Client: A valine on one of the target's loops sits amid several binder side chains. What are we looking at?

Consultant: The target is a putative restriction endonuclease domain-containing protein from Cyanobacteriota, possibly just one domain of it. Every structure and binding effect here is computed, and none is measured.

Client: The target sequence is MFSIEEKSLSFEEYLNYDNGDDFSYELVEGKLELMNPPTLLHLLISKFLEEIFGQQIKADNLSLVCLQGAGIRTGVNKSRIPDLAIFPLSILQSQLDRSAVFETPPQLVVEIVSPESRKRDYRYKRSEYAALGIPEYWIIDPQNQIITILQWDEGLYEERVFQGKEMIISQQFSKLTLTVEQIFNQPLQ

The starting design, a 63-residue minibinder, is MSDFDNSPEAKEKRRRGTLAYIDIYKDELADGVTAKQLLEFLELLGNDAPEFKQVKAWLKERL

Here is the predicted structure of the unmutated complex.
Amino acid sequence: MFSIEEKSLSFEEYLNYDNGDDFSYELVEGKLELMNPPTLLHLLISKFLEEIFGQQIKADNLSLVCLQGAGIRTGVNKSRIPDLAIFPLSILQSQLDRSAVFETPPQLVVEIVSPESRKRDYRYKRSEYAALGIPEYWIIDPQNQIITILQWDEGLYEERVFQGKEMIISQQFSKLTLTVEQIFNQPLQ
Amino acid sequence: MSDFDNSPEAKEKRRRGTLAYIDIYKDELADGVTAKQLLEFLELLGNDAPEFKQVKAWLKERL
């Protein structure tokens, strides 16, 4: 007697997954993990940053695009959906009617964390994104009012923590003028 | 300009990075992903960092 266990999805099965609900899932070790609904503050910060990045991309005539909710393949059977990801504009040559889950890594990723996800975002996703060679990773922590920016350097992330009225320093957006205080307060206005 | 840092602290940081990468791929191996699939995935990424050379060697031992 044999048994068939369908506990895990391949990456290809994940790309085609549709169980008829409207929820979003990450693929972790071949298993679907339901993404928690964001708080209003989470949505407002994400929207604000997407607008700021879009403005900077246009102002500097960069061949980049900022996407919300795009998936990133982080392993053979792993996929993450960061709050924001900034890709080379060349991804627009992709098949536009397919799931937006990319195997070409972005140049910058933003995660806005909650107390429940903090350990995952500071430790596990950090390693996954470093392994992809993603040059810059932002961890935004509204509860603690800090922003951690990780810069990829020869396979490792070097981190800097910003808070208060400090101006963040981004290598991907060297002309960006943005303080931590602005990120947490301006979305509320 | 990137700084070349060969201090004991920088070396330990790179060692921890290698172990973290291995931990990620151990989890995939435990889920039934083969070492060959992982090597092909790493080739797709094109990451030539020294940490990945050690990870690839570790995977090749498991082919």
């Amino acid at each position: 007697m044999f048994s068939i266990e369908e506990k895990s999805l391949s990456f290809e099965e994940y790309l085609n997954y549709d169980n008829g609900d409207d929820f979003s899932y990450e693929l972790v070790e071949g298993k679907l993990e339901l993404m928690n609904p964001p708080t209003l503050l989470h949505l407002l910060i994400s929207k604000f940053l997407e607008e700021i990045f879009g403005q900077q991309i246009k102002a500097d005539n960069l061949s980049l695009v900022c996407l919300q909710g795009a998936g990133i393949r982080t392993g053979v059977n792993k996929s993450r959906i960061p709050d924001l990801a900034i890709f080379p504009l060349s991804i627009l040559q992709s098949q536009l009617d397919r799931s937006a889950v990319f195997e070409t890594p972005p140049q910058l990723v933003v995660e806005i964390v909650s107390p429940e996800s903090r350990k995952r975002d500071y430790r596990y996703k950090r390693s996954e994104y470093a392994a992809l060679g993603i040059p810059e990773y932002w961890i935004i922590d509204p509860q603690n009012q800090i922003i951690t920016i990780l810069q990829w350097d020869e396979g490792l992330y070097e981190e800097r923590v910003f808070q208060g009225k400090e101006m963040i320093i981004s290598q991907q957006f060297s002309k960006l003028t943005l303080t931590v205080e602005q990120i947490f307060n301006q979305p509320l206005q | 300009m990137s700084d070349f840092d060969n201090s004991p602290e920088a070396k330990e940081k790179r060692r921890r990075g290698t172990l973290a990468y291995i931990d990620i791929y151990k989890d995939e191996l435990a889920d039934g992903v083969t070492a060959k699939q992982l090597l092909e995935f790493l080739e797709l990424l094109g990451n030539d960092a020294p940490e990945f050379k050690q990870v690839k060697a570790w995977l090749k031992e498991r082919l």

That valine is target Val76. What does the binder edit E28W do?

Consultant: Binder Glu28, in helix 1, lies against target Gly75, Val76 and Lys78 and hydrogen-bonds to the backbone of Val76 and Asn77. With tryptophan, predicted binding is reduced. No reliable pose emerges, perhaps because the bulky ring cannot reproduce those bonds.

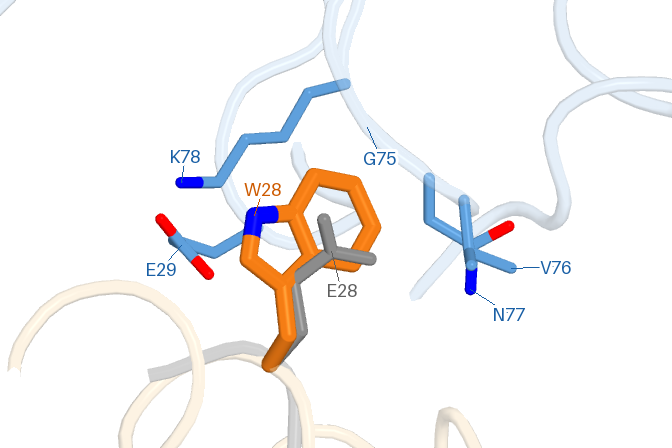
E28W on the earlier pose near target Gly75 to Lys78, with the old side chain gray, the new one orange and target residues blue. The close-ups each come from a single predicted structure, whose polar contacts are dashed; the text counts only contacts that most of the models share.

Client: What about Q37Y?

Consultant: Binder Gln37, in helix 2, rests against target Val76. This variant has reduced predicted binding. Its placement is uncertain, so crowding by the ring is only a guess.

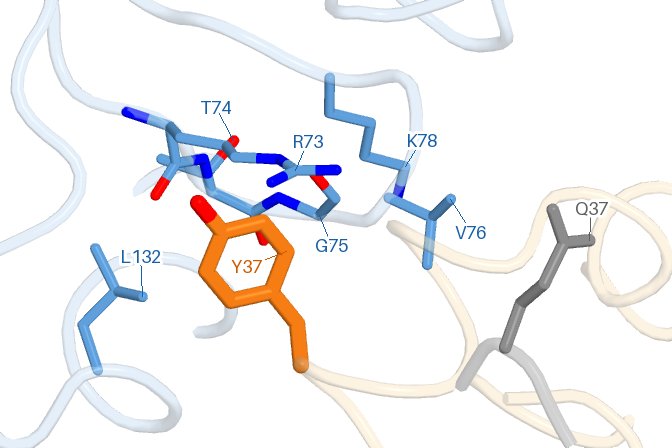
Q37Y on the earlier pose, near target Arg73 to Val76.

Client: And D27P?

Consultant: Binder Asp27 only grazes target Glu29. Predicted binding is reduced, with no dependable pose. Proline lacks a backbone NH and may distort helix 1 just before Glu28.

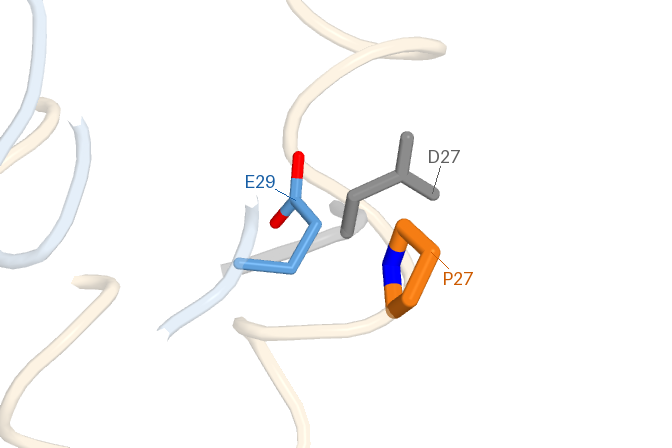
D27P on the earlier pose, with target Glu29.

Client: How does F41L fare?

Consultant: Binder Phe41, in helix 2, spans target Arg73 through Val76 and Leu132. Leucine leaves predicted binding reduced. The complex is not confidently placed; the smaller side chain probably cannot cover that broad patch.

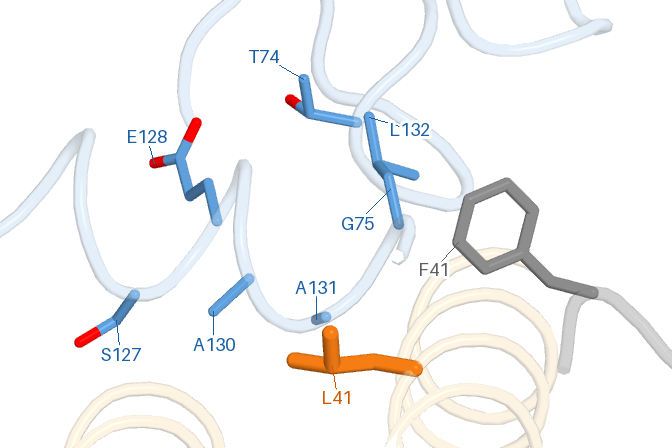
F41L on the earlier pose, near target Thr74, Gly75 and Leu132.

Client: What happens with Q37V?

Consultant: This again replaces the glutamine beside target Val76. Predicted binding is reduced, and the pose is unresolved. Since a large ring and a small branched group both fare worse, glutamine's flexible, polar, helix-friendly chain may be what matters. The starting design remains the current lead.

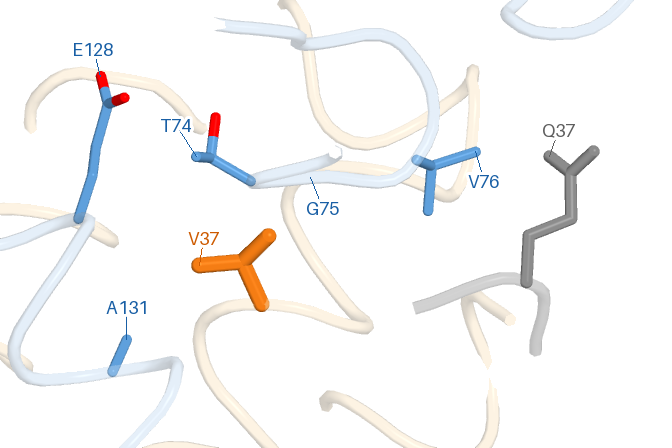
Q37V on the earlier pose, near target Gly75 and Val76.

Client: And E51Q?

Consultant: Binder Glu51, in helix 3, makes only glancing contact with target Glu154 and Gly155. Predicted binding is greatly improved, and this variant becomes the current lead. Gln51 hydrogen-bonds to the Glu154 backbone and settles against Gly155, though binder Leu44 loses target Glu103. The amide likely helps by removing a negative charge near an acidic loop and supplying a donor.

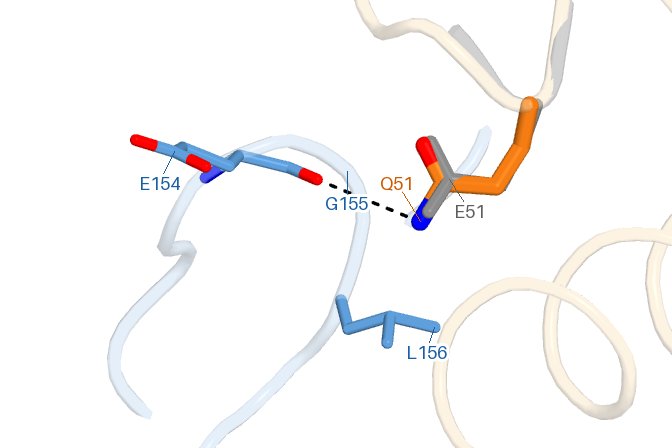
E51Q with target Glu154, Gly155 and Leu156.

Client: What does Y21F do on top of that?

Consultant: Binder Tyr21, in helix 1, lies on target Ala130 and Ala131 and hydrogen-bonds to the Gly155 backbone. The edit gives greatly improved predicted binding and joins E51Q in the current lead. Phe21 keeps the alanine contacts and meets Gly155 without the bond. Among other shifts, binder Lys13 and Arg14 reach target Glu154, and binder Leu45 reaches Pro105. Burying the hydroxyl may have cost more than its bond repaid.

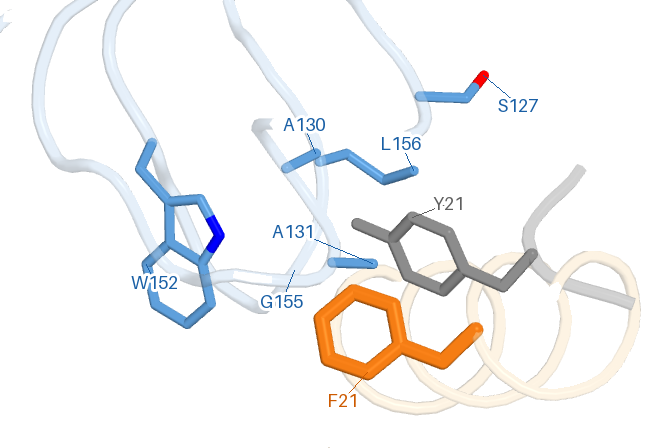
Y21F with target Ala130, Ala131 and Gly155.

Client: How about E28M?

Consultant: In the current lead, binder Glu28 touches target Gly75 and Lys78 and bonds to the Val76 backbone. With methionine, predicted binding is sharply reduced. The binder shifts, Met28 lands on target Tyr124, and binder Lys13 loses its salt bridge to Glu158. Together with the tryptophan result, this suggests the carboxylate anchors the binder to that loop.

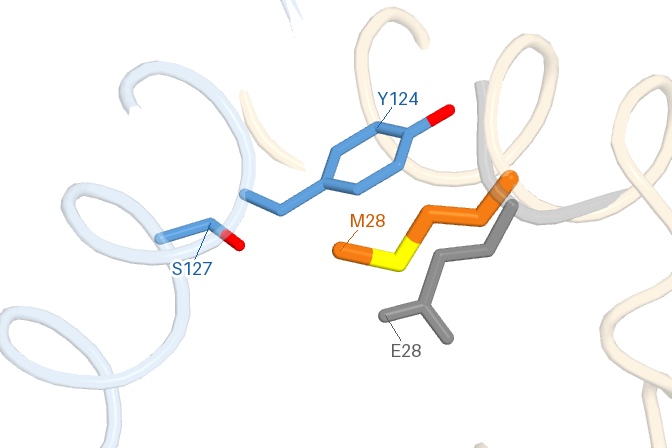
E28M with the old binder laid onto the new pose, near target Tyr124 and Ser127.

Client: And D31N?

Consultant: Binder Asp31, in helix 1, sits near the like-charged target Glu29. Predicted binding is reduced. Asn31 touches Glu29, but binder Gln51 loses a hydrogen bond to target Glu154, and binder Phe52 loses Leu132. Those distant losses may outweigh any relief from repulsion.

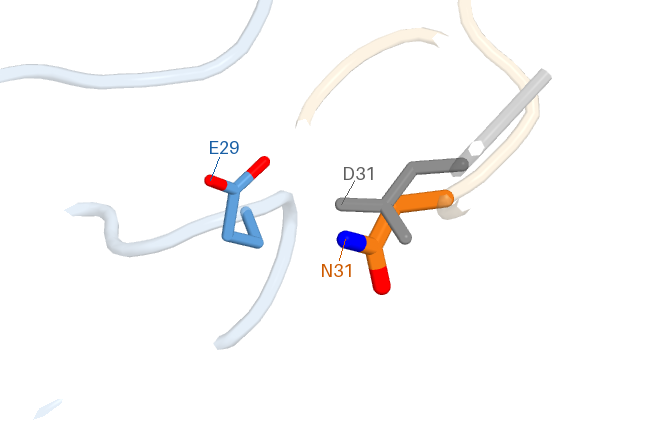
D31N with target Glu29.

Client: What about K11R?

Consultant: Binder Lys11, in helix 1, has no lasting contact with the target. The variant shows greatly reduced predicted binding. Arg11 has no lasting contact either, while binder Lys13 and Arg14 no longer rest against target Glu154. The contacts don't explain why so mild an edit does this.

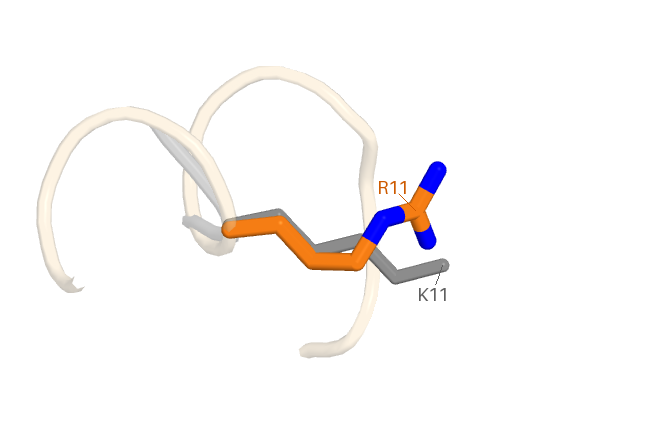
K11R with the old binder laid onto the new pose and no target residue close enough to draw.

Client: How does V33A turn out?

Consultant: Binder Val33, in the loop after helix 1, nestles against target Val76. Alanine leaves predicted binding greatly reduced. It still touches Val76, but presumably a lone methyl buries too little of it or supports the binder's loop less well.

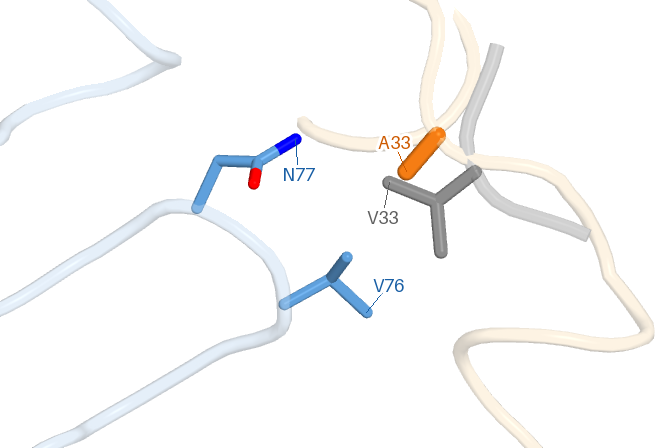
V33A with target Val76 and Asn77.

Client: And K13M?

Consultant: Binder Lys13, in helix 1, forms salt bridges with target Asp153 and Glu158 and touches Glu154. Here predicted binding is reduced. Met13 still reaches Asp153 and Glu158 but cannot pair with them, so the positive charge probably matters beyond length alone.

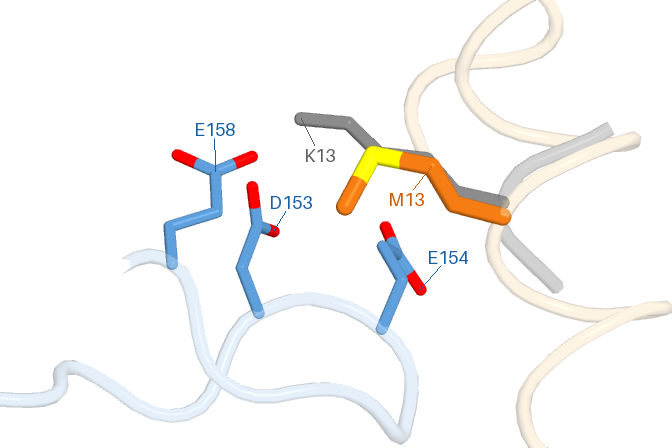
K13M with target Asp153, Glu154 and Glu158.

Client: What does F41Y do?

Consultant: Binder Phe41 now covers target Arg73, Thr74, Gly75 and Leu132. Adding the hydroxyl gives reduced predicted binding. Tyr41 gains Val76 and a hydrogen bond to the Gly75 backbone, yet both it and binder Phe52 lose Leu132. As with leucine, the likely problem is poorer coverage of the patch that phenylalanine bridges.

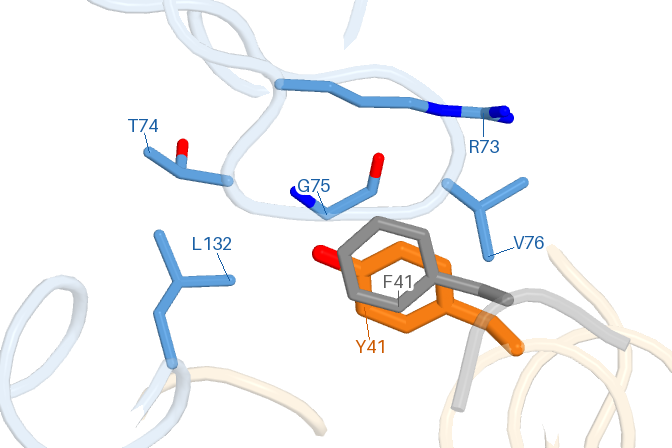
F41Y with target Arg73 to Val76 and Leu132.

Client: How about G17L?

Consultant: Binder Gly17, in helix 1, just brushes target Glu154, Gly155 and Leu156. Predicted binding is greatly reduced, and no trustworthy pose remains. The helix probably passes too close to the target here to admit leucine.

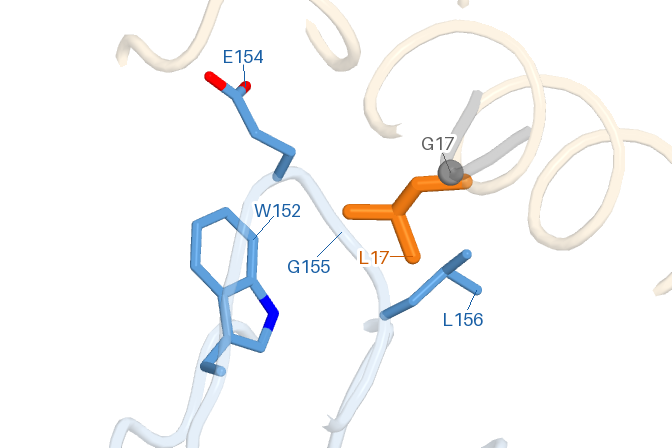
G17L on the earlier pose, near target Glu154, Gly155 and Leu156.

Client: And Q51M?

Consultant: Binder Gln51 hydrogen-bonds to both the backbone and side chain of target Glu154 and touches Gly155. For methionine, predicted binding is strongly reduced. Met51 lies against Trp152, Glu154 and Gly155, with a bond to Glu154 from its own backbone, while binder Glu28 loses Gly75 and binder Phe52 loses Ala131. Neutrality alone seems insufficient: glutamine offers a side-chain donor that glutamate and methionine both lack.

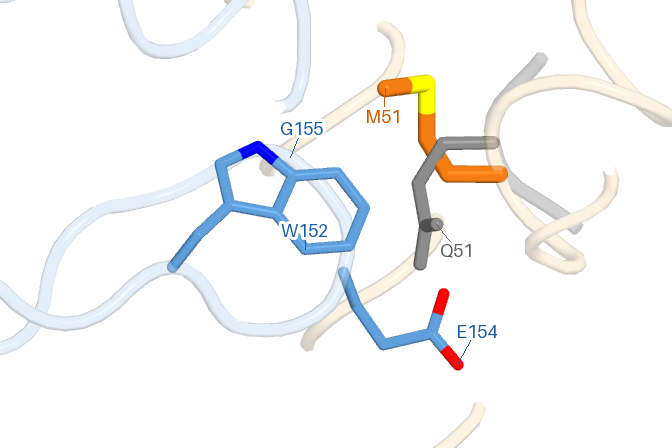
Q51M with target Trp152, Glu154 and Gly155.

Client: Which design comes out best?

Consultant: The one carrying Y21F/E51Q, with a confidently modelled interface and greatly improved predicted binding over the start. Its sequence is MSDFDNSPEAKEKRRRGTLAFIDIYKDELADGVTAKQLLEFLELLGNDAPQFKQVKAWLKERL

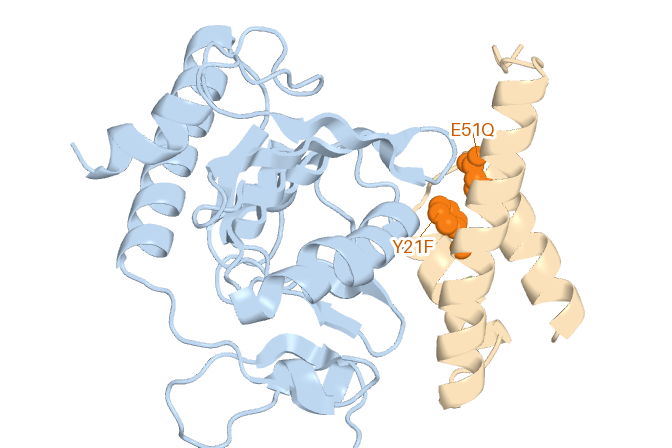
The final complex, with the target pale blue, the binder pale orange and the Y21F/E51Q side chains as orange spheres.

Client: So what does this target want from a binder?

Consultant: Around target Val76, the predictions favor binder Glu28 bonding to the loop backbone, with Val33 and Gln37 flanking the valine. Across target Ala130 to Leu132, they favor nonpolar rings, Phe21 and Phe41, over tyrosines. Binder Leu38, Leu45 and Phe52 add modelled contacts to these patches, though no variant tests them.

Near the target's acidic Asp153, Glu154 and Glu158, they favor a positive charge at binder position 13, a neutral amide at 51 and glycine's close approach at 17.

They disfavor hydrophobic replacements at 13, 28, 37 and 51, smaller side chains at 33 and 41, bulk at 17 and proline at 27. They also favor keeping binder Lys11 and Asp31, for less clear reasons. An extra hydrogen bond or one less repulsion does not guarantee better predicted binding when the rest of the interface shifts.